The target is a pentatricopeptide repeat-containing family protein from Mesangiospermae.

Target sequence: MEFGGLKPNDITFLSLLCGCSHTGLTDEGLECFNEMISRHNIVPRAEHFSCMVDLYARRGQLEEAYNMICRMNIKPNASLWGAILGACSIYGNMPLGKTAAMHIFGMDPENLVNYVVLASIYTAAGAWNNAWKVRNLLKERKLKKATASSLLQSTEIKFELLQAN

Starting binder sequence: NEELKFLMEQMSFASKLQQFLINFLFNGSGSMSSEEKRKVILALFEVTDVEDSIFEKMKKLVKKKNDDDDDDDEDSIEELFRRFR

All structures here are computed, and every effect on binding is a prediction drawn from them, not a measurement.

## Step 1: E78D

For E78D, the predicted change in binding is essentially none. Binder Glu78, in helix 3, rests against target Trp128 and Asn129 and hydrogen-bonds to Asn129. Aspartate, one methylene shorter, gives up the Trp128 contact but keeps that bond and adds another to the Asn129 backbone. The loss and gain may cancel, and the starting design remains the incumbent.

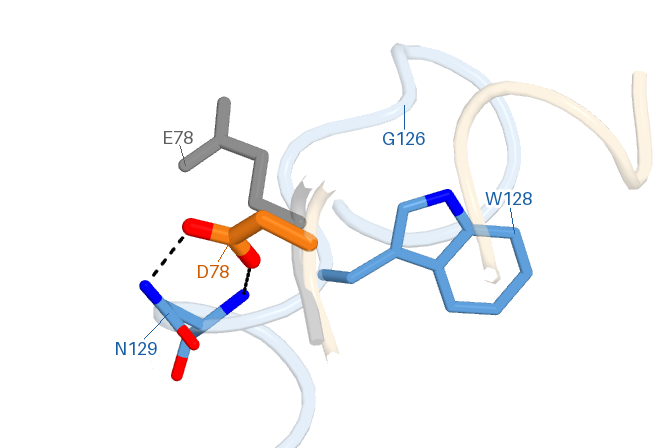
E78D is shown near target Gly126, Trp128 and Asn129, with the old side chain gray, the new one orange and target residues blue. Here and below, any dashes link polar atoms that lie close in one sampled model; the text goes by what most predictions agree on, which may be fewer bonds.

## Step 2: D71N and E78D

Together, D71N and E78D move predicted binding in neither direction. Binder position 71 lies in a loop and has no lasting contact with the target as either aspartate or asparagine. Binder Asp78 again trades the contact with target Trp128 for a bond to the Asn129 backbone. Neither mutation is kept.

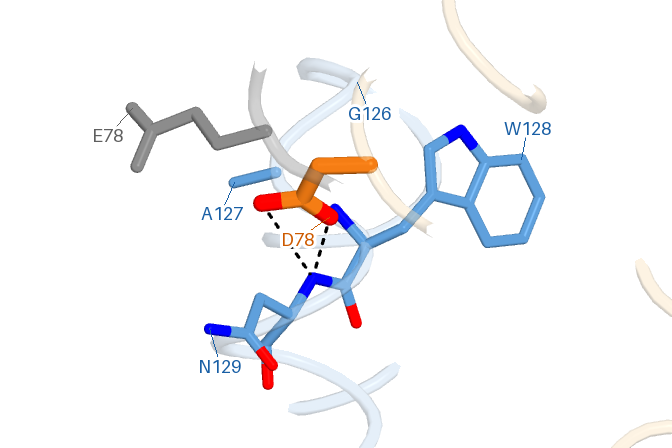
E78D is shown with target Gly126, Ala127, Trp128 and Asn129.

## Step 3: L42K and F81Y

If the binder takes on L42K and F81Y, its engagement with the target is expected to be preserved. Binder position 42, in helix 2, makes no persistent target contact with either side chain. In helix 3, Tyr81 lies against target Trp128 as Phe81 does, and its hydroxyl finds no partner on the target. The incumbent stands.

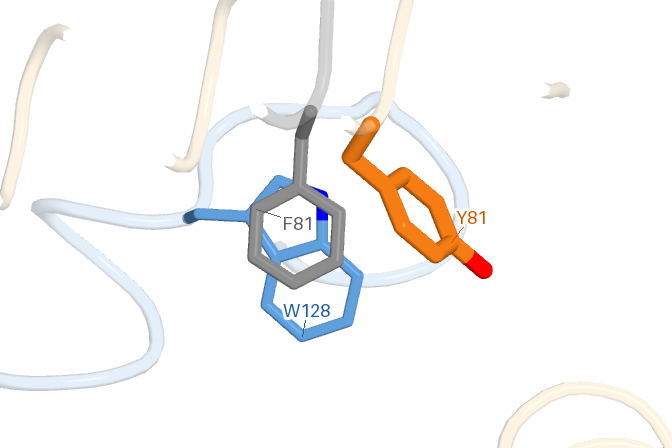
F81Y is shown beside target Trp128.

## Step 4: F55Y

Put simply, F55Y is predicted to make the binder hold the target more tightly. Binder position 55, in helix 2, presses an aromatic ring against target Trp132 both before and after. The new contacts appear elsewhere: binder Met11 meets target Trp128 and Trp132, and binder Phe26 meets target Ile90. The added hydroxyl makes no evident bond to the target, so the gain may come from better seating of helix 1. F55Y enters the incumbent.

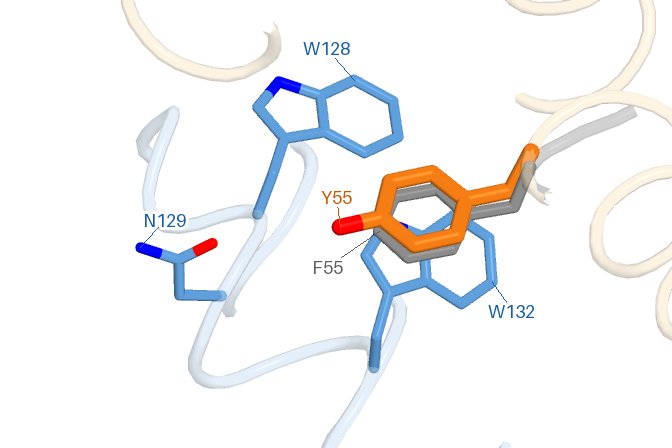
F55Y is shown with target Trp128, Asn129 and Trp132.

## Step 5: Q19G

The next mutation is Q19G, and the computed outcome for binding is little or no change. Binder Gln19, in helix 1, hydrogen-bonds to target Ser120, whereas glycine has no side chain to offer. Binder Phe26 also loses target Ile90, while binder Glu78 gains a bond to the backbone of target Asn129. The Gln19 bond seems dispensable, or its loss is offset. The mutation is dropped.

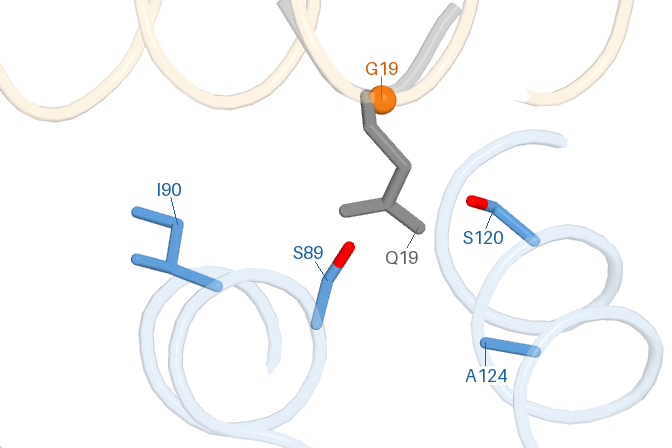
Q19G is shown with target Ser89, Ile90, Ser120 and Ala124.

## Step 6: F26I

For F26I, the predicted change in binding is a decrease. Binder Phe26, in helix 1, covers target Ala83, Gly86, Ala87 and Ile90, and its backbone hydrogen-bonds to target Arg58. Isoleucine retains only Gly86 and Ile90, and the binder shifts on the target. Small residues such as glycine and alanine leave room for a broad ring, which a shorter, branched side chain probably cannot fill. Phe26 stays.

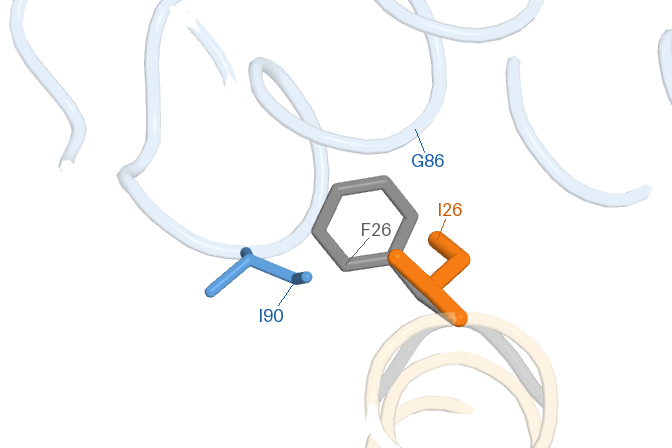
F26I is shown with target Gly86 and Ile90, with the old binder laid onto the new pose.

## Step 7: E78L

In essence, E78L pushes predicted binding downward. In the incumbent, binder Glu78 touches target Ala127 and Trp128 and hydrogen-bonds to Asn129. Leucine keeps only the Trp128 contact, and the binder settles differently. A hydrocarbon side chain cannot accept a hydrogen bond, which suggests that this position needs a polar group more than it needs hydrophobic bulk. The incumbent is unchanged.

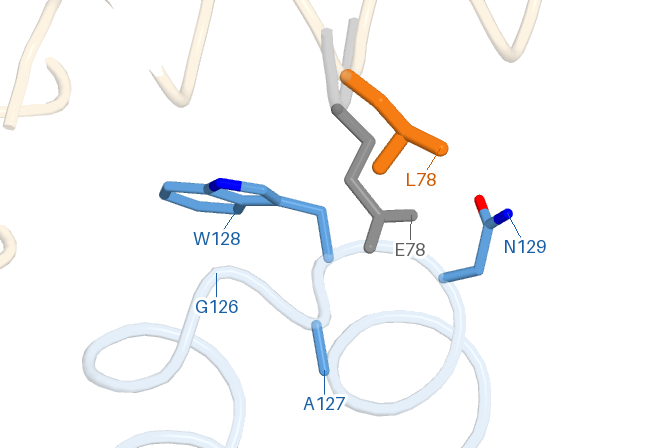
E78L is shown with target Gly126, Ala127, Trp128 and Asn129.

## Step 8: E78D

If the incumbent, now carrying Tyr55, takes on E78D, its engagement with the target is expected to be enhanced. Where binder Glu78 bonds to target Asn129, Asp78 bonds to the backbones of both Trp128 and Asn129 and touches Ala127. A short carboxylate is well suited to accepting bonds from exposed backbone amides at the start of a helix.

The binder also repositions. Its Met8, Met11 and Gln18 gain contacts with target Trp128, Thr123 and Ser120, respectively. Binder Met11 leaves target Trp132, binder Phe45 leaves target Val113, and binder Asp49 loses its salt bridge to target Lys142. The same mutation is neutral in steps 1 and 2, so its benefit appears to depend on Tyr55. E78D is carried forward.

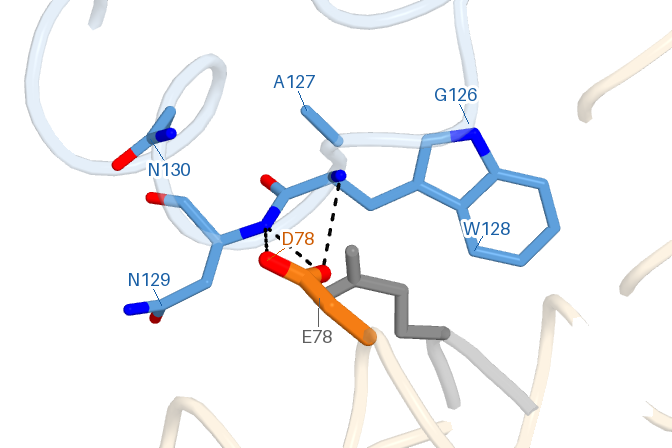
E78D is shown with target Gly126, Ala127, Trp128, Asn129 and Asn130.

## Step 9: F26Y and F81Y

In short, F26Y and F81Y together make the binder stick more tightly in the prediction. Binder Tyr26 keeps the contacts of Phe26 with target Arg58, Ala83 and Ile90, but loses Ala87 and the backbone bond to Arg58. Binder Tyr81 stays on target Trp128 and extends to Gly126, and binder Phe45 regains target Val113.

Both mutations retain an aromatic ring, and neither new hydroxyl shows a bond to the target. F81Y brings no gain in step 3, but that involves a different background and partner mutation, so the credit cannot be divided. Both join the incumbent.

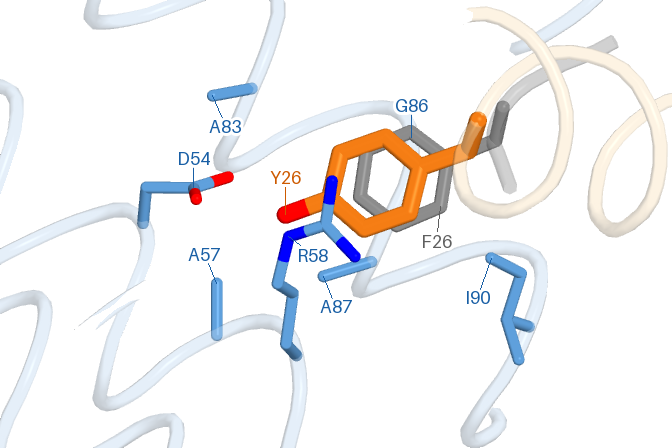
F26Y is shown with target Asp54, Ala57, Arg58, Ala83, Gly86, Ala87 and Ile90.

## Step 10: N27M and G30D

Two mutations are made in helix 1, N27M and G30D, and the modelled outcome for binding is no real change. Binder Asn27 only grazes target Arg58 and Ile90, whereas methionine rests on both. Binder Asp30, replacing a glycine with no lasting target contact, hydrogen-bonds to target His22 and forms a salt bridge with Arg58. Binder Thr48 also gains target Val116.

Against this, binder Tyr26 loses target Ile90 and binder Phe45 loses target Val113. The additions at the rim may merely replace packing lost elsewhere. Neither mutation is retained.

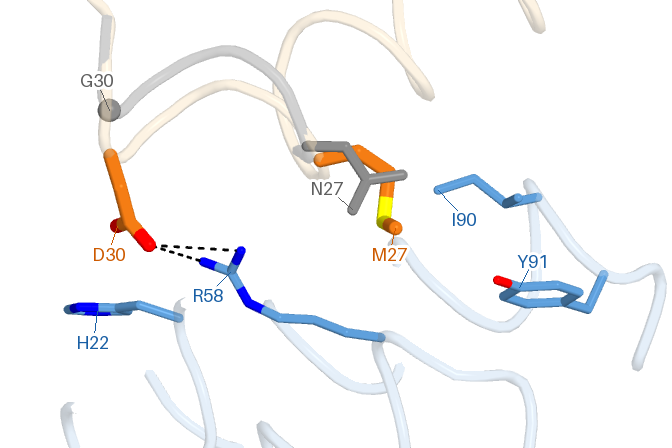
N27M and G30D are shown with target His22, Arg58, Ile90 and Tyr91.

## Step 11: M11F

For M11F, the predicted change in binding is a large decrease. Binder Met11, in helix 1, lies against target Thr123 and Trp128. Phenylalanine exchanges Thr123 for Trp132, and the binder moves. Binder Met8 loses target Trp128, while binder Gln18 and Gln19 switch from target Ser120 and Ser89 to Val116 and Ser120, respectively. The salt bridge from binder Asp49 to target Lys142 returns without rescuing the design.

A rigid ring probably cannot fit where flexible methionine does, and so displaces the helix. Met11 stays.

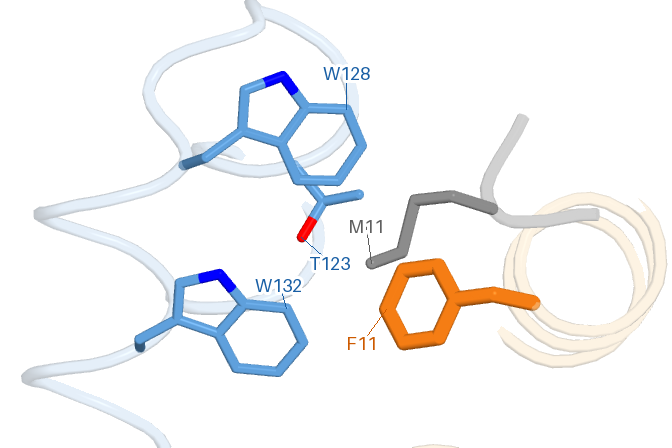
M11F is shown with target Thr123, Trp128 and Trp132.

## Step 12: I77V

Basically, I77V leaves predicted binding where it is. Binder Ile77, in helix 3, only brushes target Trp128, and the smaller valine makes firmer contact. Binder Glu74 gains a hydrogen bond to target Asn129, while binder Tyr26 loses target Ile90. These small exchanges seem to balance, and the incumbent holds.

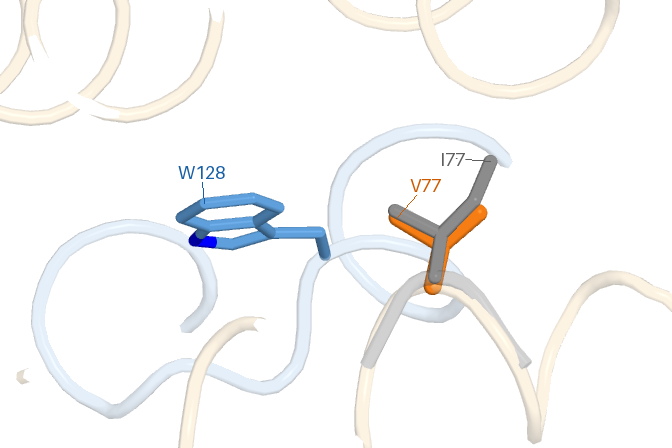
I77V is shown beside target Trp128.

## Step 13: N23K

If the binder takes on N23K, its predicted engagement with the target is maintained. Binder position 23, in helix 1, leans on target Ile90 with either residue, lysine presumably using its hydrocarbon stem. Binder Gln19 moves its hydrogen bonding from the backbone of target Ser89 to Ser120. The new charge finds no partner on the target, and the mutation is set aside.

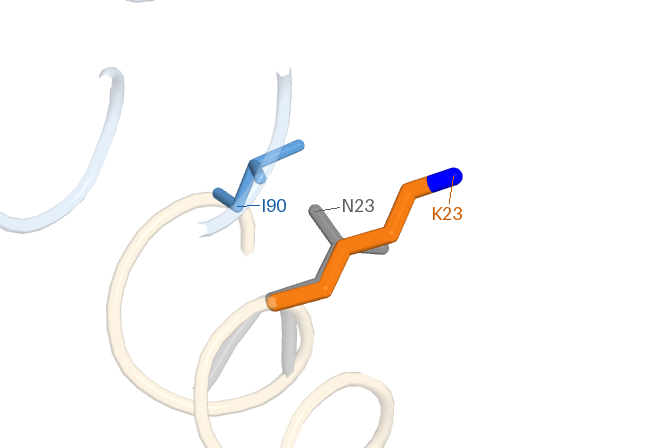
N23K is shown beside target Ile90.

## Step 14: E9N

Put simply, the binder is predicted to stick about as well with E9N as without it. Neither glutamate nor asparagine at binder position 9, in helix 1, stays in touch with the target, so removing the charge probably matters little to the interface. Glu9 remains.

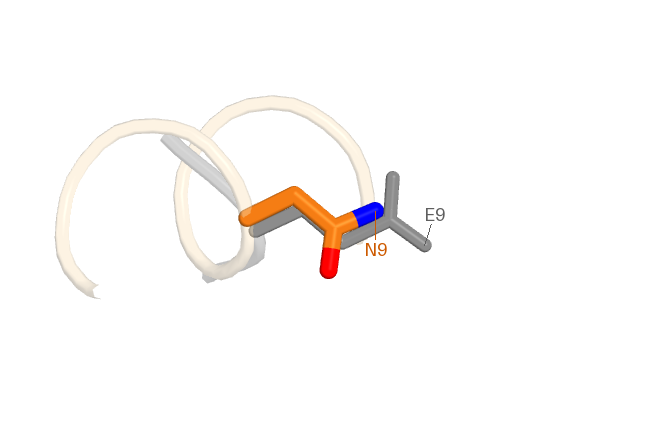
E9N is shown with no target residue close enough to be drawn.

## Step 15: M8H

The binder receives M8H, and the computed outcome for binding is no appreciable change. Histidine at binder position 8, in helix 1, touches target Trp128 as methionine does, so the site seems to tolerate either. Contacts also appear from binder Ser76 to target Lys98 and from binder Phe84 to target Met102 and Arg141, without a predicted benefit. The incumbent is retained.

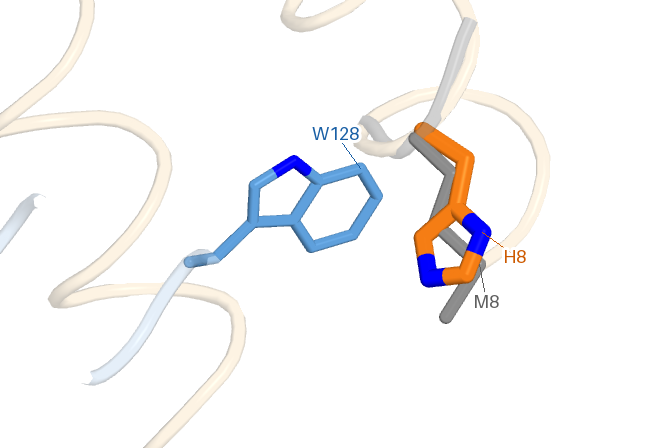
M8H is shown beside target Trp128.

## Step 16: L44M and I77V

For L44M with I77V, the predicted change in binding is negligible. In helix 2, binder Met44 sits on target Val116 just as leucine does. Binder Val77 this time has no stable target contact, so its contact with target Trp128 in step 12 looks marginal. Binder Gln18 loses target Ser120, and binder Phe45 loses target Lys142. Neither mutation is kept.

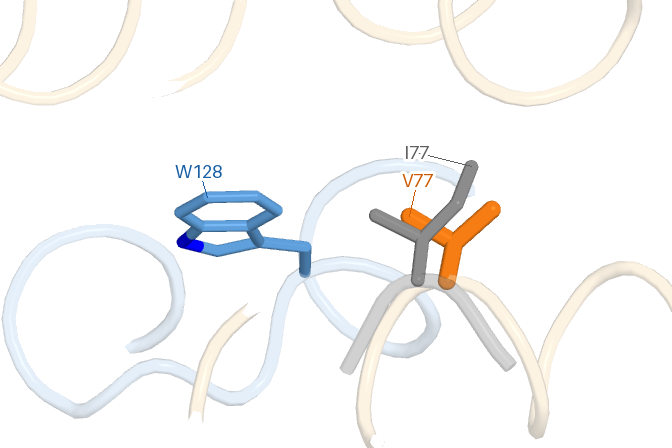
I77V is shown beside target Trp128.

## Final design

The best design is the incumbent from step 9, carrying F26Y, F55Y, E78D and F81Y. It is predicted to bind far better than the starting design, and its interface is modelled with confidence.

Final binder sequence: NEELKFLMEQMSFASKLQQFLINFLYNGSGSMSSEEKRKVILALFEVTDVEDSIYEKMKKLVKKKNDDDDDDDEDSIDELYRRFR

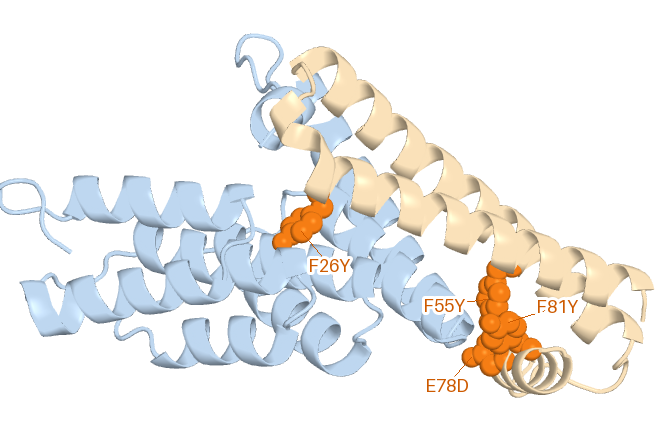
The whole final complex is shown with the target pale blue, the binder pale orange and the side chains that differ from the start as orange spheres.

## What the predictions favor

The predictions favor a binder that surrounds target Trp128 and Trp132. Binder Met8, Met11, Met58 and Tyr81 converge on Trp128, and Tyr55 spans both tryptophans. Tyrosine is preferred to phenylalanine at binder position 55, and flexible methionine at position 11. Alongside Tyr55, position 78 does best with a short carboxylate that bonds to the backbone of target Trp128 and Asn129.

At the other end of the interface, the models favor an aromatic ring at binder position 26, over target Arg58, Ala83 and Ile90. In between, hydrophobic binder Ile22, Ile41, Leu44 and Phe45 cover target Leu112, Val113, Val116 and Val117, while binder Asp52 forms salt bridges with target Arg135 and Lys139. Of these central binder positions, only 44 is varied, and it accepts methionine.

The predictions argue against isoleucine at binder position 26, leucine at 78 and, most strongly, phenylalanine at 11. Extra contacts at the rim and mutations away from the interface bring no predicted gain in the combinations tried.